Client: What surface does this minibinder cover on its target, a NifU family protein from an Actinomycetes bacterium?

Target: MSEQATLIEGNLTDLSTALAADGYRLSVADVSAHGLRLDIEALSDACPDCLVPPPVMETIVRAAIPDADRFTTIDITYPEAATTHG

Starting binder: MEALRRMLALLNRDEVTPADLDELKRIAERIEDAAMRRRIWRAMGMPVRKDGRLARIAVLAMLDENGRVDPRIWREYAERGRRAVRELLAQ

Here is the predicted structure of the unmutated complex.
């Protein structure tokens, strides 16, 4: 895992903790100069109604990362069966 | 009945703090009927567990980059919440 990815994971600790409490695992899939890719994995006990739509999730992610404006794209991959609110 | 009126009082505010959201959650938890709690939260557009407790991400979804509750999000959610609570009070 790159040094940048480790720093991003640190910034996302609160989000990761909230997702883990409802059965989801957040991971950093890729970090580049202007792009961030995140994966959300559903664990066996995932709460099907406990996610938010991707635009809302991006807002949460951007709020957690210092200088998030450097990422012109933040792509978040959702698990196949997830239900979102928003 | 008293819990619903207390929820309505908070939902009538133009702006709230994260502490106010925690208070809203505490008031809602005094409603013994989990389906009623779930109905209110779902009407507001908030992610909610089947047992009527808010998903842990729900509060984060309402915050701006400074950790404050976004007034545009709150206004929309609060309007939906007021409608749902008033309907329950009318029964």
């Amino acid at each position: 895992m790159s040094e940048q990815a480790t720093l991003i994971e640190g910034n996302l600790t609160d989000l990761s903790t909230a997702l883990a409490a409802d059965g989801y695992r957040l991971s950093v899939a890729d970090v580049s100069a202007h792009g961030l890719r995140l994966d959300i994995e559903a664990l066996s006990d995932a709460c099907p109604d406990c996610l938010v739509p991707p635009p809302v999730m991006e807002t949460i992610v951007r709020a957690a990362i210092p200088d998030a404006d450097r990422f012109t794209t933040i792509d978040i991959t959702y698990p196949e069966a997830a239900t979102t609110h928003g | 009945m008293e819990a619903l009126r207390r929820m309505l009082a908070l939902l009538n505010r133009d702006e709230v703090t994260p502490a106010d959201l925690d208070e809203l959650k505490r008031i809602a938890e005094r409603i013994e009927d989990a389906a009623m709690r779930r109905r209110i939260w779902r009407a507001m557009g908030m992610p909610v567990r089947k047992d009527g407790r808010l998903a842990r991400i729900a509060v984060l979804a309402m915050l701006d980059e400074n950790g404050r509750v976004d007034p545009r999000i709150w206004r929309e959610y609060a309007e939906r919440g007021r409608r749902a609570v008033r309907e329950l009070l009318a029964q």

Consultant: It covers a largely nonpolar helical patch and a neighboring loop, with acidic residues alongside. All structures and outcomes here are computed, not measured.

Client: What about histidine in place of the binder's Arg56, with glutamine in place of Ile57?

Consultant: That is a large predicted loss. Arg56, in a loop, originally touches target Ala18, Ala21 and Asp22. Ile57, in helix 4, meets target Leu15, Val52, Met57 and Ile60. The variant has no reliable placement, perhaps because polar glutamine suits that greasy patch poorly.

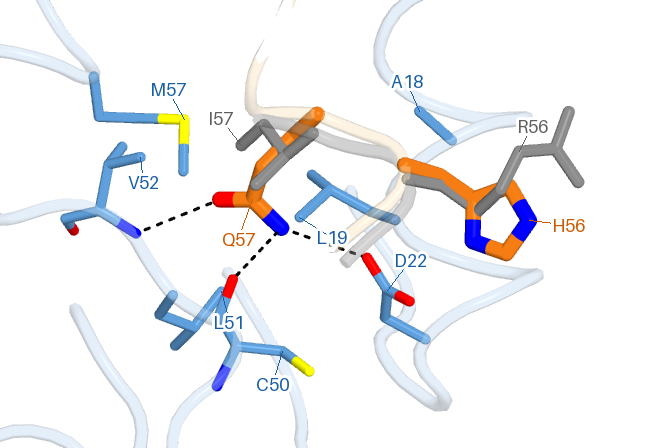
Binder Gln57 and His56 near target Ala18, Asp22 and Met57, with old side chains gray, new ones orange and target residues blue. These views use one predicted model apiece and draw its polar contacts as dashes; the discussion ignores those that don't recur across predictions.

Client: Glutamine in place of Arg49 and asparagine in place of Ala55?

Consultant: It ranks far lower. These loop residues normally supply a salt bridge to target Asp22 and a contact with target Cys50, respectively. Losing the charge or crowding the cysteine could explain the uncertain docking.

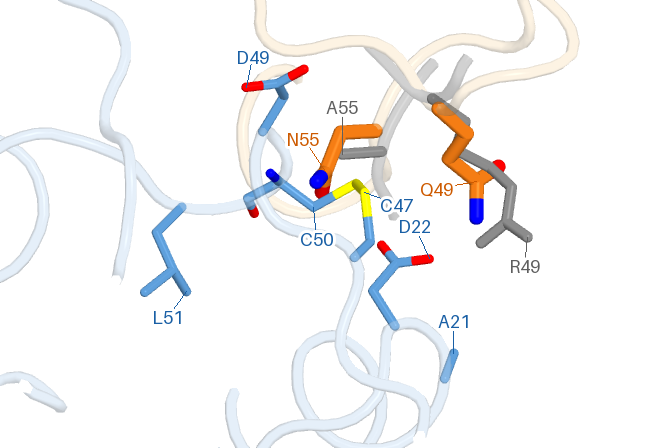
Binder Gln49 and Asn55, overlaid on the earlier pose, near target Asp22 and Cys50.

Client: Valine in place of Ala55 and alanine in place of Arg56?

Consultant: This is predicted to be very harmful. Val55 still touches target Cys50, and Ala56 keeps the backbone hydrogen bond to target Asp22 but loses Ala21. Binder Arg38 and Pro47 also release the target loop, suggesting a shifted fit.

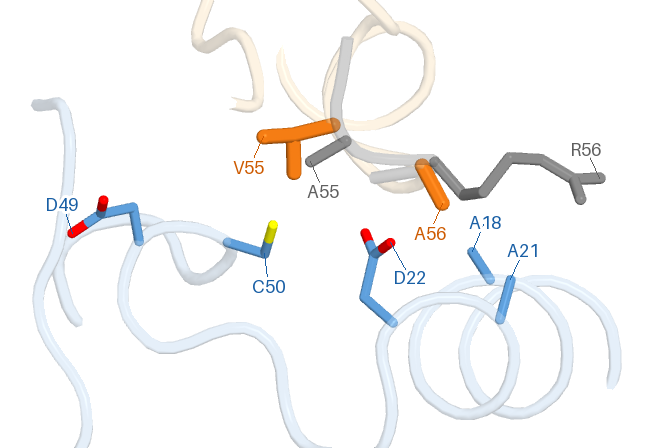
Binder Val55 and Ala56 near target Ala18, Asp22 and Cys50.

Client: Phenylalanine in place of Met46 and arginine in place of Pro47?

Consultant: The pair is far inferior by the score. Loop position 46 makes no lasting contact either way. Pro47 rests against target Cys50 and Val52, whereas arginine meets Cys50 and Leu51 and pairs with target Asp49. Binder Arg38 loses its own bridge to that aspartate, so the arginines may compete.

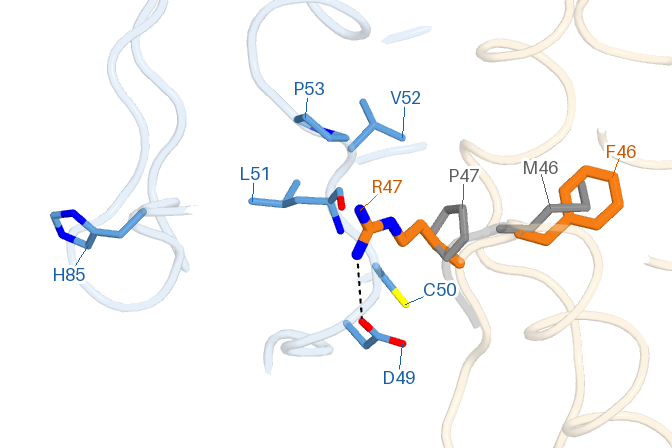
Binder Arg47 and Phe46 near target Asp49, Cys50 and Leu51.

Client: Valine in place of both Ala55 and Ile57?

Consultant: A large predicted loss follows, with no dependable pose. Branching at 55 may crowd target Cys50, while shortening 57 may loosen its nonpolar contacts; this variant cannot separate the two.

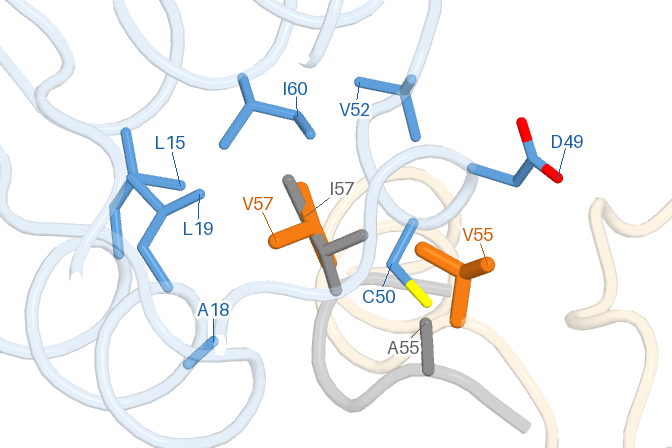
Binder Val55 and Val57 near target Leu15, Cys50 and Val52.

Client: Lysine in place of Arg56 and tryptophan in place of Leu60?

Consultant: It ranks lower. Lysine stops touching target Asp22 except through the backbone hydrogen bond. In helix 4, Leu60 contacts target Leu15 and Ile60, and tryptophan adds Asp14 and Ala18. However, binder Ile57 trades most of its partners for target Leu19, possibly displaced by the bulky ring.

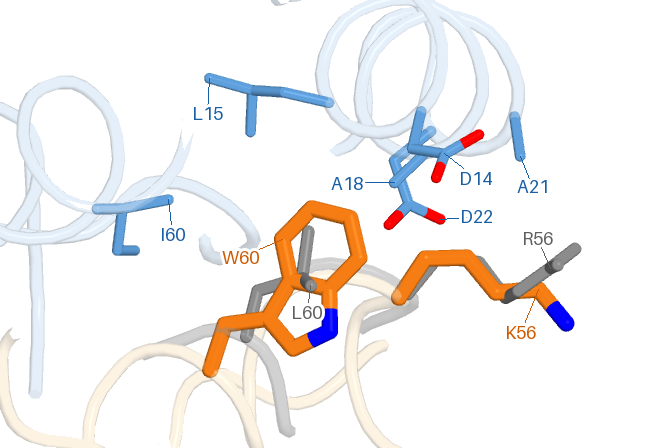
Binder Trp60 and Lys56 near target Asp14, Leu15, Ala18 and Asp22.

Client: Phenylalanine in place of Met46 and valine in place of Met62?

Consultant: This is predicted to be helpful, and both swaps carry forward. Neither the loop position nor position 62 in helix 4 steadily touches the target, before or after. Binder Ile57 gains target Leu19, but the contacts offer little further explanation.

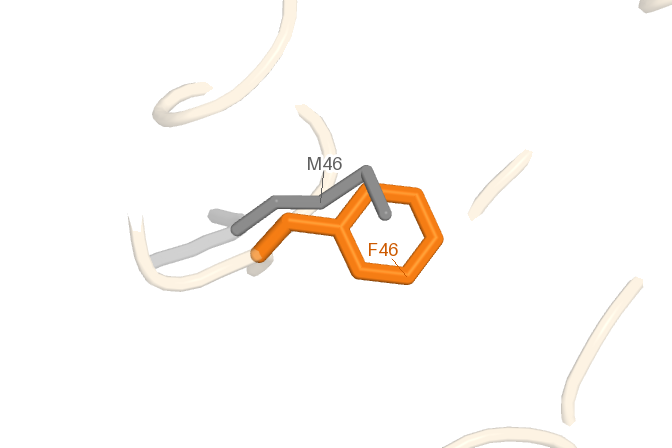
Binder Phe46, with no target residue close enough to draw.

Client: Tyrosine in place of Ile57 and phenylalanine in place of Leu60?

Consultant: That ranks far below the best design so far, and its placement is unresolved. Both original side chains share target Leu15 and Ile60, where two aromatic rings may not fit together.

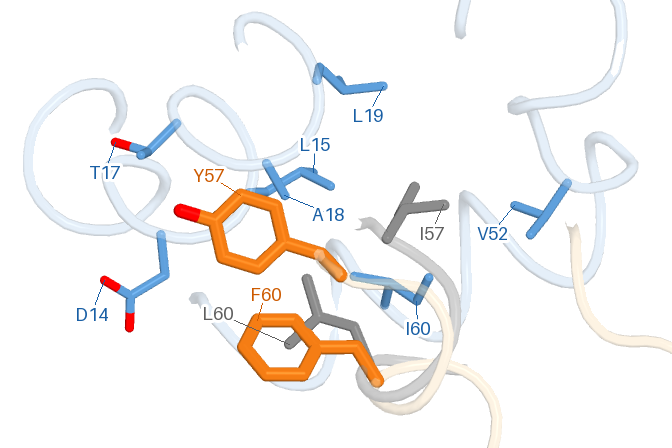
Binder Tyr57 and Phe60, overlaid on the earlier pose, near target Leu15, Leu19 and Ile60.

Client: Phenylalanine in place of Asp64 and alanine in place of Glu65?

Consultant: The predicted loss is large. In this loop, Asp64 only grazes target Ala63, and phenylalanine finds no steady partner. Position 65 keeps touching that alanine, so the contacts hardly explain the drop.

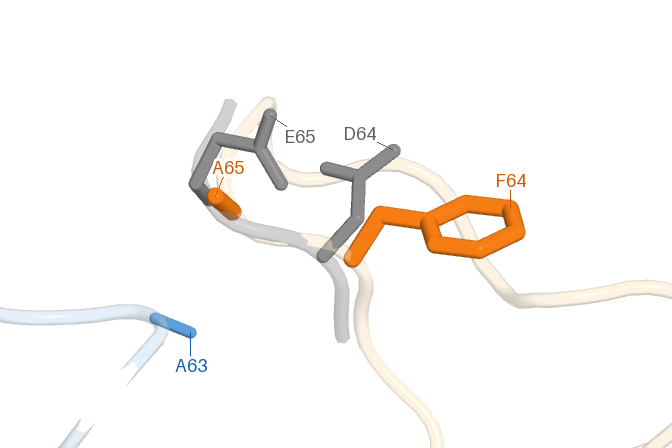
Binder Phe64 and Ala65 near target Ala63.

Client: Lysine in place of Val48 and isoleucine in place of Glu65?

Consultant: It is far inferior by the score. Val48, in a loop, only brushes target Asp49, and Glu65 meets target Ala63. Lysine might seem to complement the aspartate, but no trustworthy pose emerges.

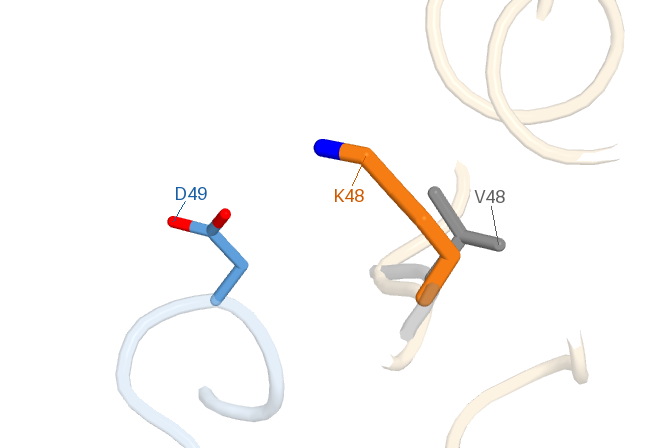
Binder Lys48 near target Asp49.

Client: Isoleucine in place of Val48 and proline in place of Ala55?

Consultant: These are predicted to be very harmful, leaving the docking uncertain. Isoleucine adds bulk near target Asp49, and proline restricts the backbone, which might distort the binder loop beside target Cys50.

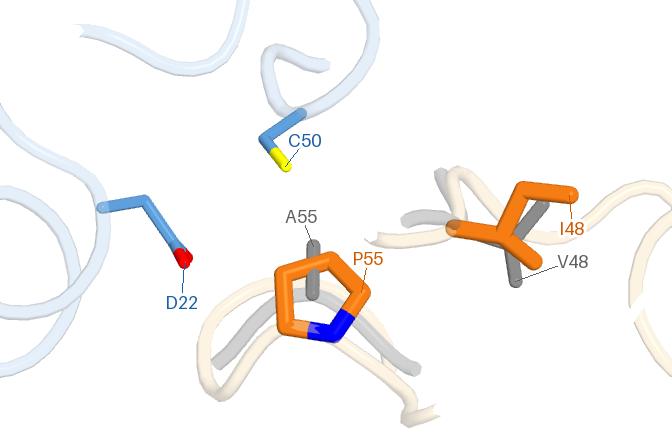
Binder Ile48 and Pro55 near target Asp22 and Cys50.

Client: Alanine in place of Val48 and valine in place of Ile57?

Consultant: This ranks higher and becomes the best design so far. Ala48 still only skims target Asp49. Val57 keeps target Leu19 and gains Ala18, giving up Leu15, Val52, Met57 and Ile60. Binder Pro47 now reaches target Leu51, and binder Arg49 reaches target Cys47, so smaller side chains may let the loops settle together. The earlier Val57 loss may therefore reflect its partner, Val55.

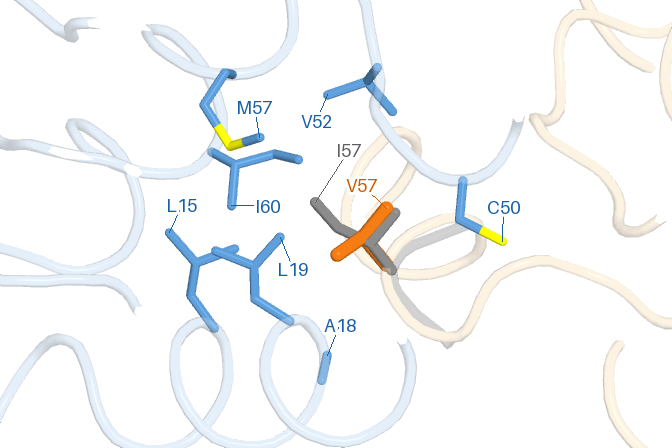
Binder Val57 near target Leu15, Ala18 and Leu19.

Client: Histidine in place of Arg56 and tyrosine in place of Glu65?

Consultant: The pair is predicted to be harmless, ranking about level, and is not kept. Histidine preserves arginine's contacts and adds a hydrogen bond to target Asp22; tyrosine still meets target Ala63. This suggests glutamine was the trouble in the first variant.

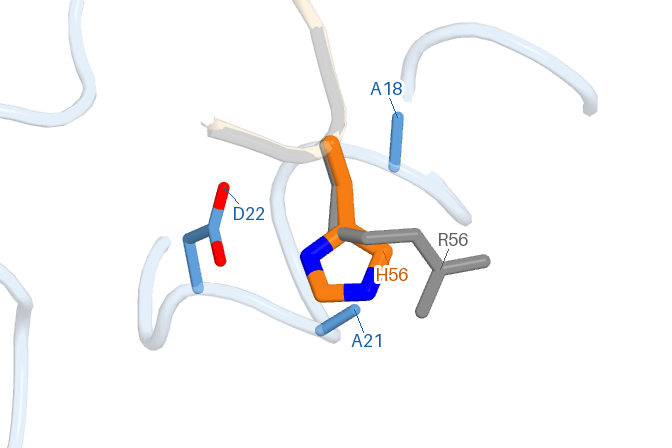
Binder His56 near target Ala18, Ala21 and Asp22.

Client: Tyrosine in place of Lys50 and aspartate in place of Glu65?

Consultant: It ranks much lower, without a credible pose. Lys50, in a loop, has only marginal contact with target Asp49, though its charge may help there. Aspartate may also be too short to reach target Ala63.

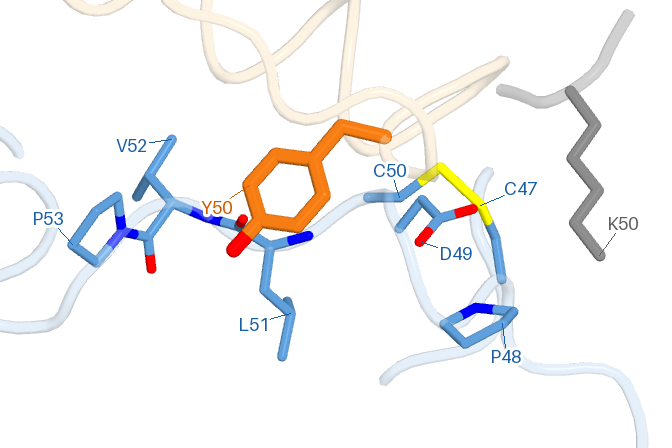
Binder Tyr50, overlaid on the earlier pose, near target Asp49 and Cys50.

Client: Glutamine in place of Arg38 and methionine in place of Arg56?

Consultant: That gives a predicted loss. Methionine retains the contacts at 56, but in helix 3, neutral glutamine scarcely reaches target Asp49. The missing salt bridge is the likelier cause.

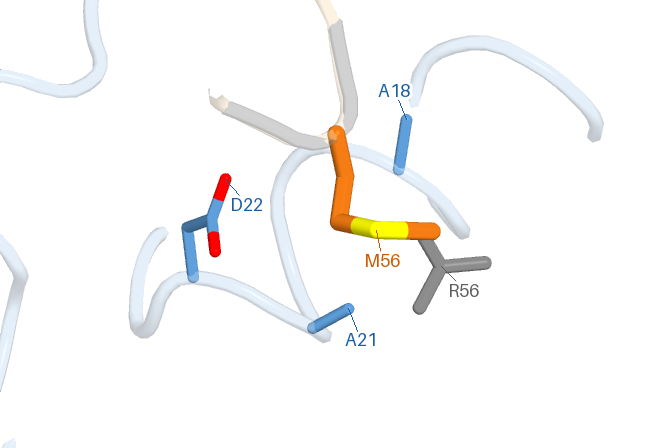
Binder Met56 near target Ala18, Ala21 and Asp22.

Client: Valine in place of both Leu60 and Ala61?

Consultant: The variant is far inferior by the score and cannot be placed reliably. Shortening Leu60 may cost contact with target Leu15 and Ile60, while Ala61 only just reaches target Val56 and Ile60. Branched valines could also unsettle helix 4.

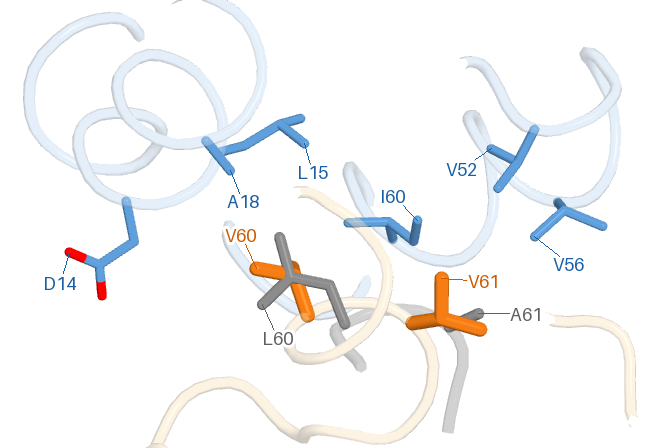
Binder Val60 and Val61 near target Leu15, Val56 and Ile60.

Client: Glutamate in place of Lys25 and phenylalanine in place of Leu60?

Consultant: It is a predicted gain, and both swaps stay. Position 25, in helix 2, makes no regular contact either way. Phenylalanine keeps target Leu15 and Ile60 and adds Asp14 and Ala18, the latter lost by binder Val57. Binder Arg42 gains a backbone hydrogen bond to target His85. The ring may fit better beside valine than beside tyrosine, though neither swap is isolated.

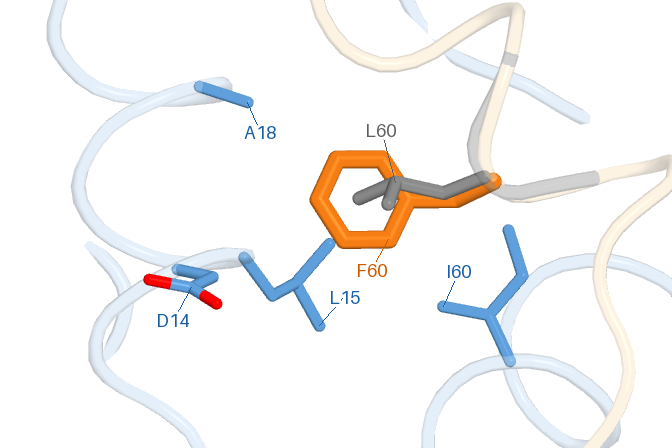
Binder Phe60 near target Asp14, Leu15, Ala18 and Ile60.

Client: Valine in place of Ala55 and phenylalanine in place of Arg56?

Consultant: This ranks far lower, with no convincing pose. Valine may crowd target Cys50, and phenylalanine offers no polar side-chain partner for target Asp22.

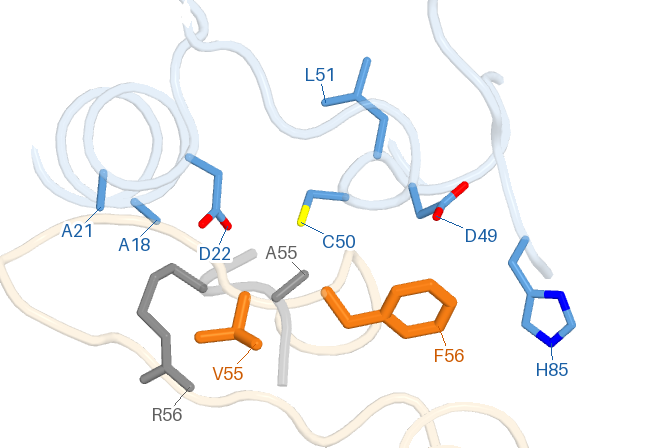
Binder Val55 and Phe56, overlaid on the earlier pose, near target Asp22 and Cys50.

Client: Which design comes out best overall?

Consultant: The one carrying Glu25, Phe46, Ala48, Val57, Phe60 and Val62. It ranks far above the start, with a confidently predicted interface.

Final binder: MEALRRMLALLNRDEVTPADLDELERIAERIEDAAMRRRIWRAMGFPARKDGRLARVAVFAVLDENGRVDPRIWREYAERGRRAVRELLAQ

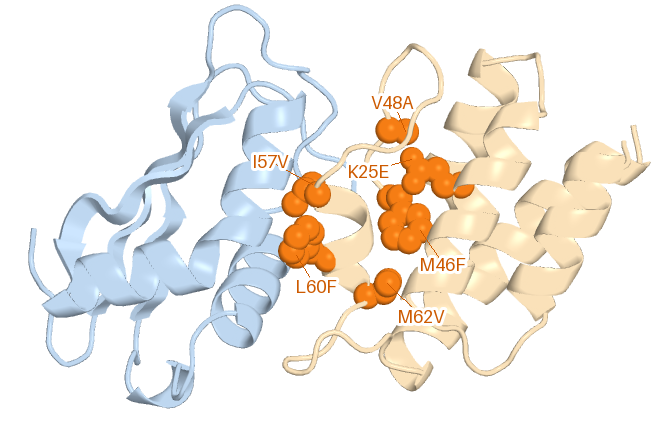
The final complex, with the target pale blue, the binder pale orange and side chains changed from the start as orange spheres.

Client: So what does this target want from a binder?

Consultant: The predictions favor a compact nonpolar residue at binder position 57 against target Leu19, beside phenylalanine at 60 over target Leu15, Ala18 and Ile60. They favor binder Arg38 and Arg49 pairing with target Asp49 and Asp22, respectively, and binder Pro47 and Ala55 against the target's Cys50 loop, with a small residue at 48. Binder position 56 accepts arginine or histidine near target Asp22, and 65 accepts glutamate or tyrosine against target Ala63.

They disfavor enlarging Ala55, removing either salt bridge, placing glutamine or tyrosine at 57, and using valine or tryptophan at 60. Since every variant pairs two swaps, these single-position preferences remain inferences.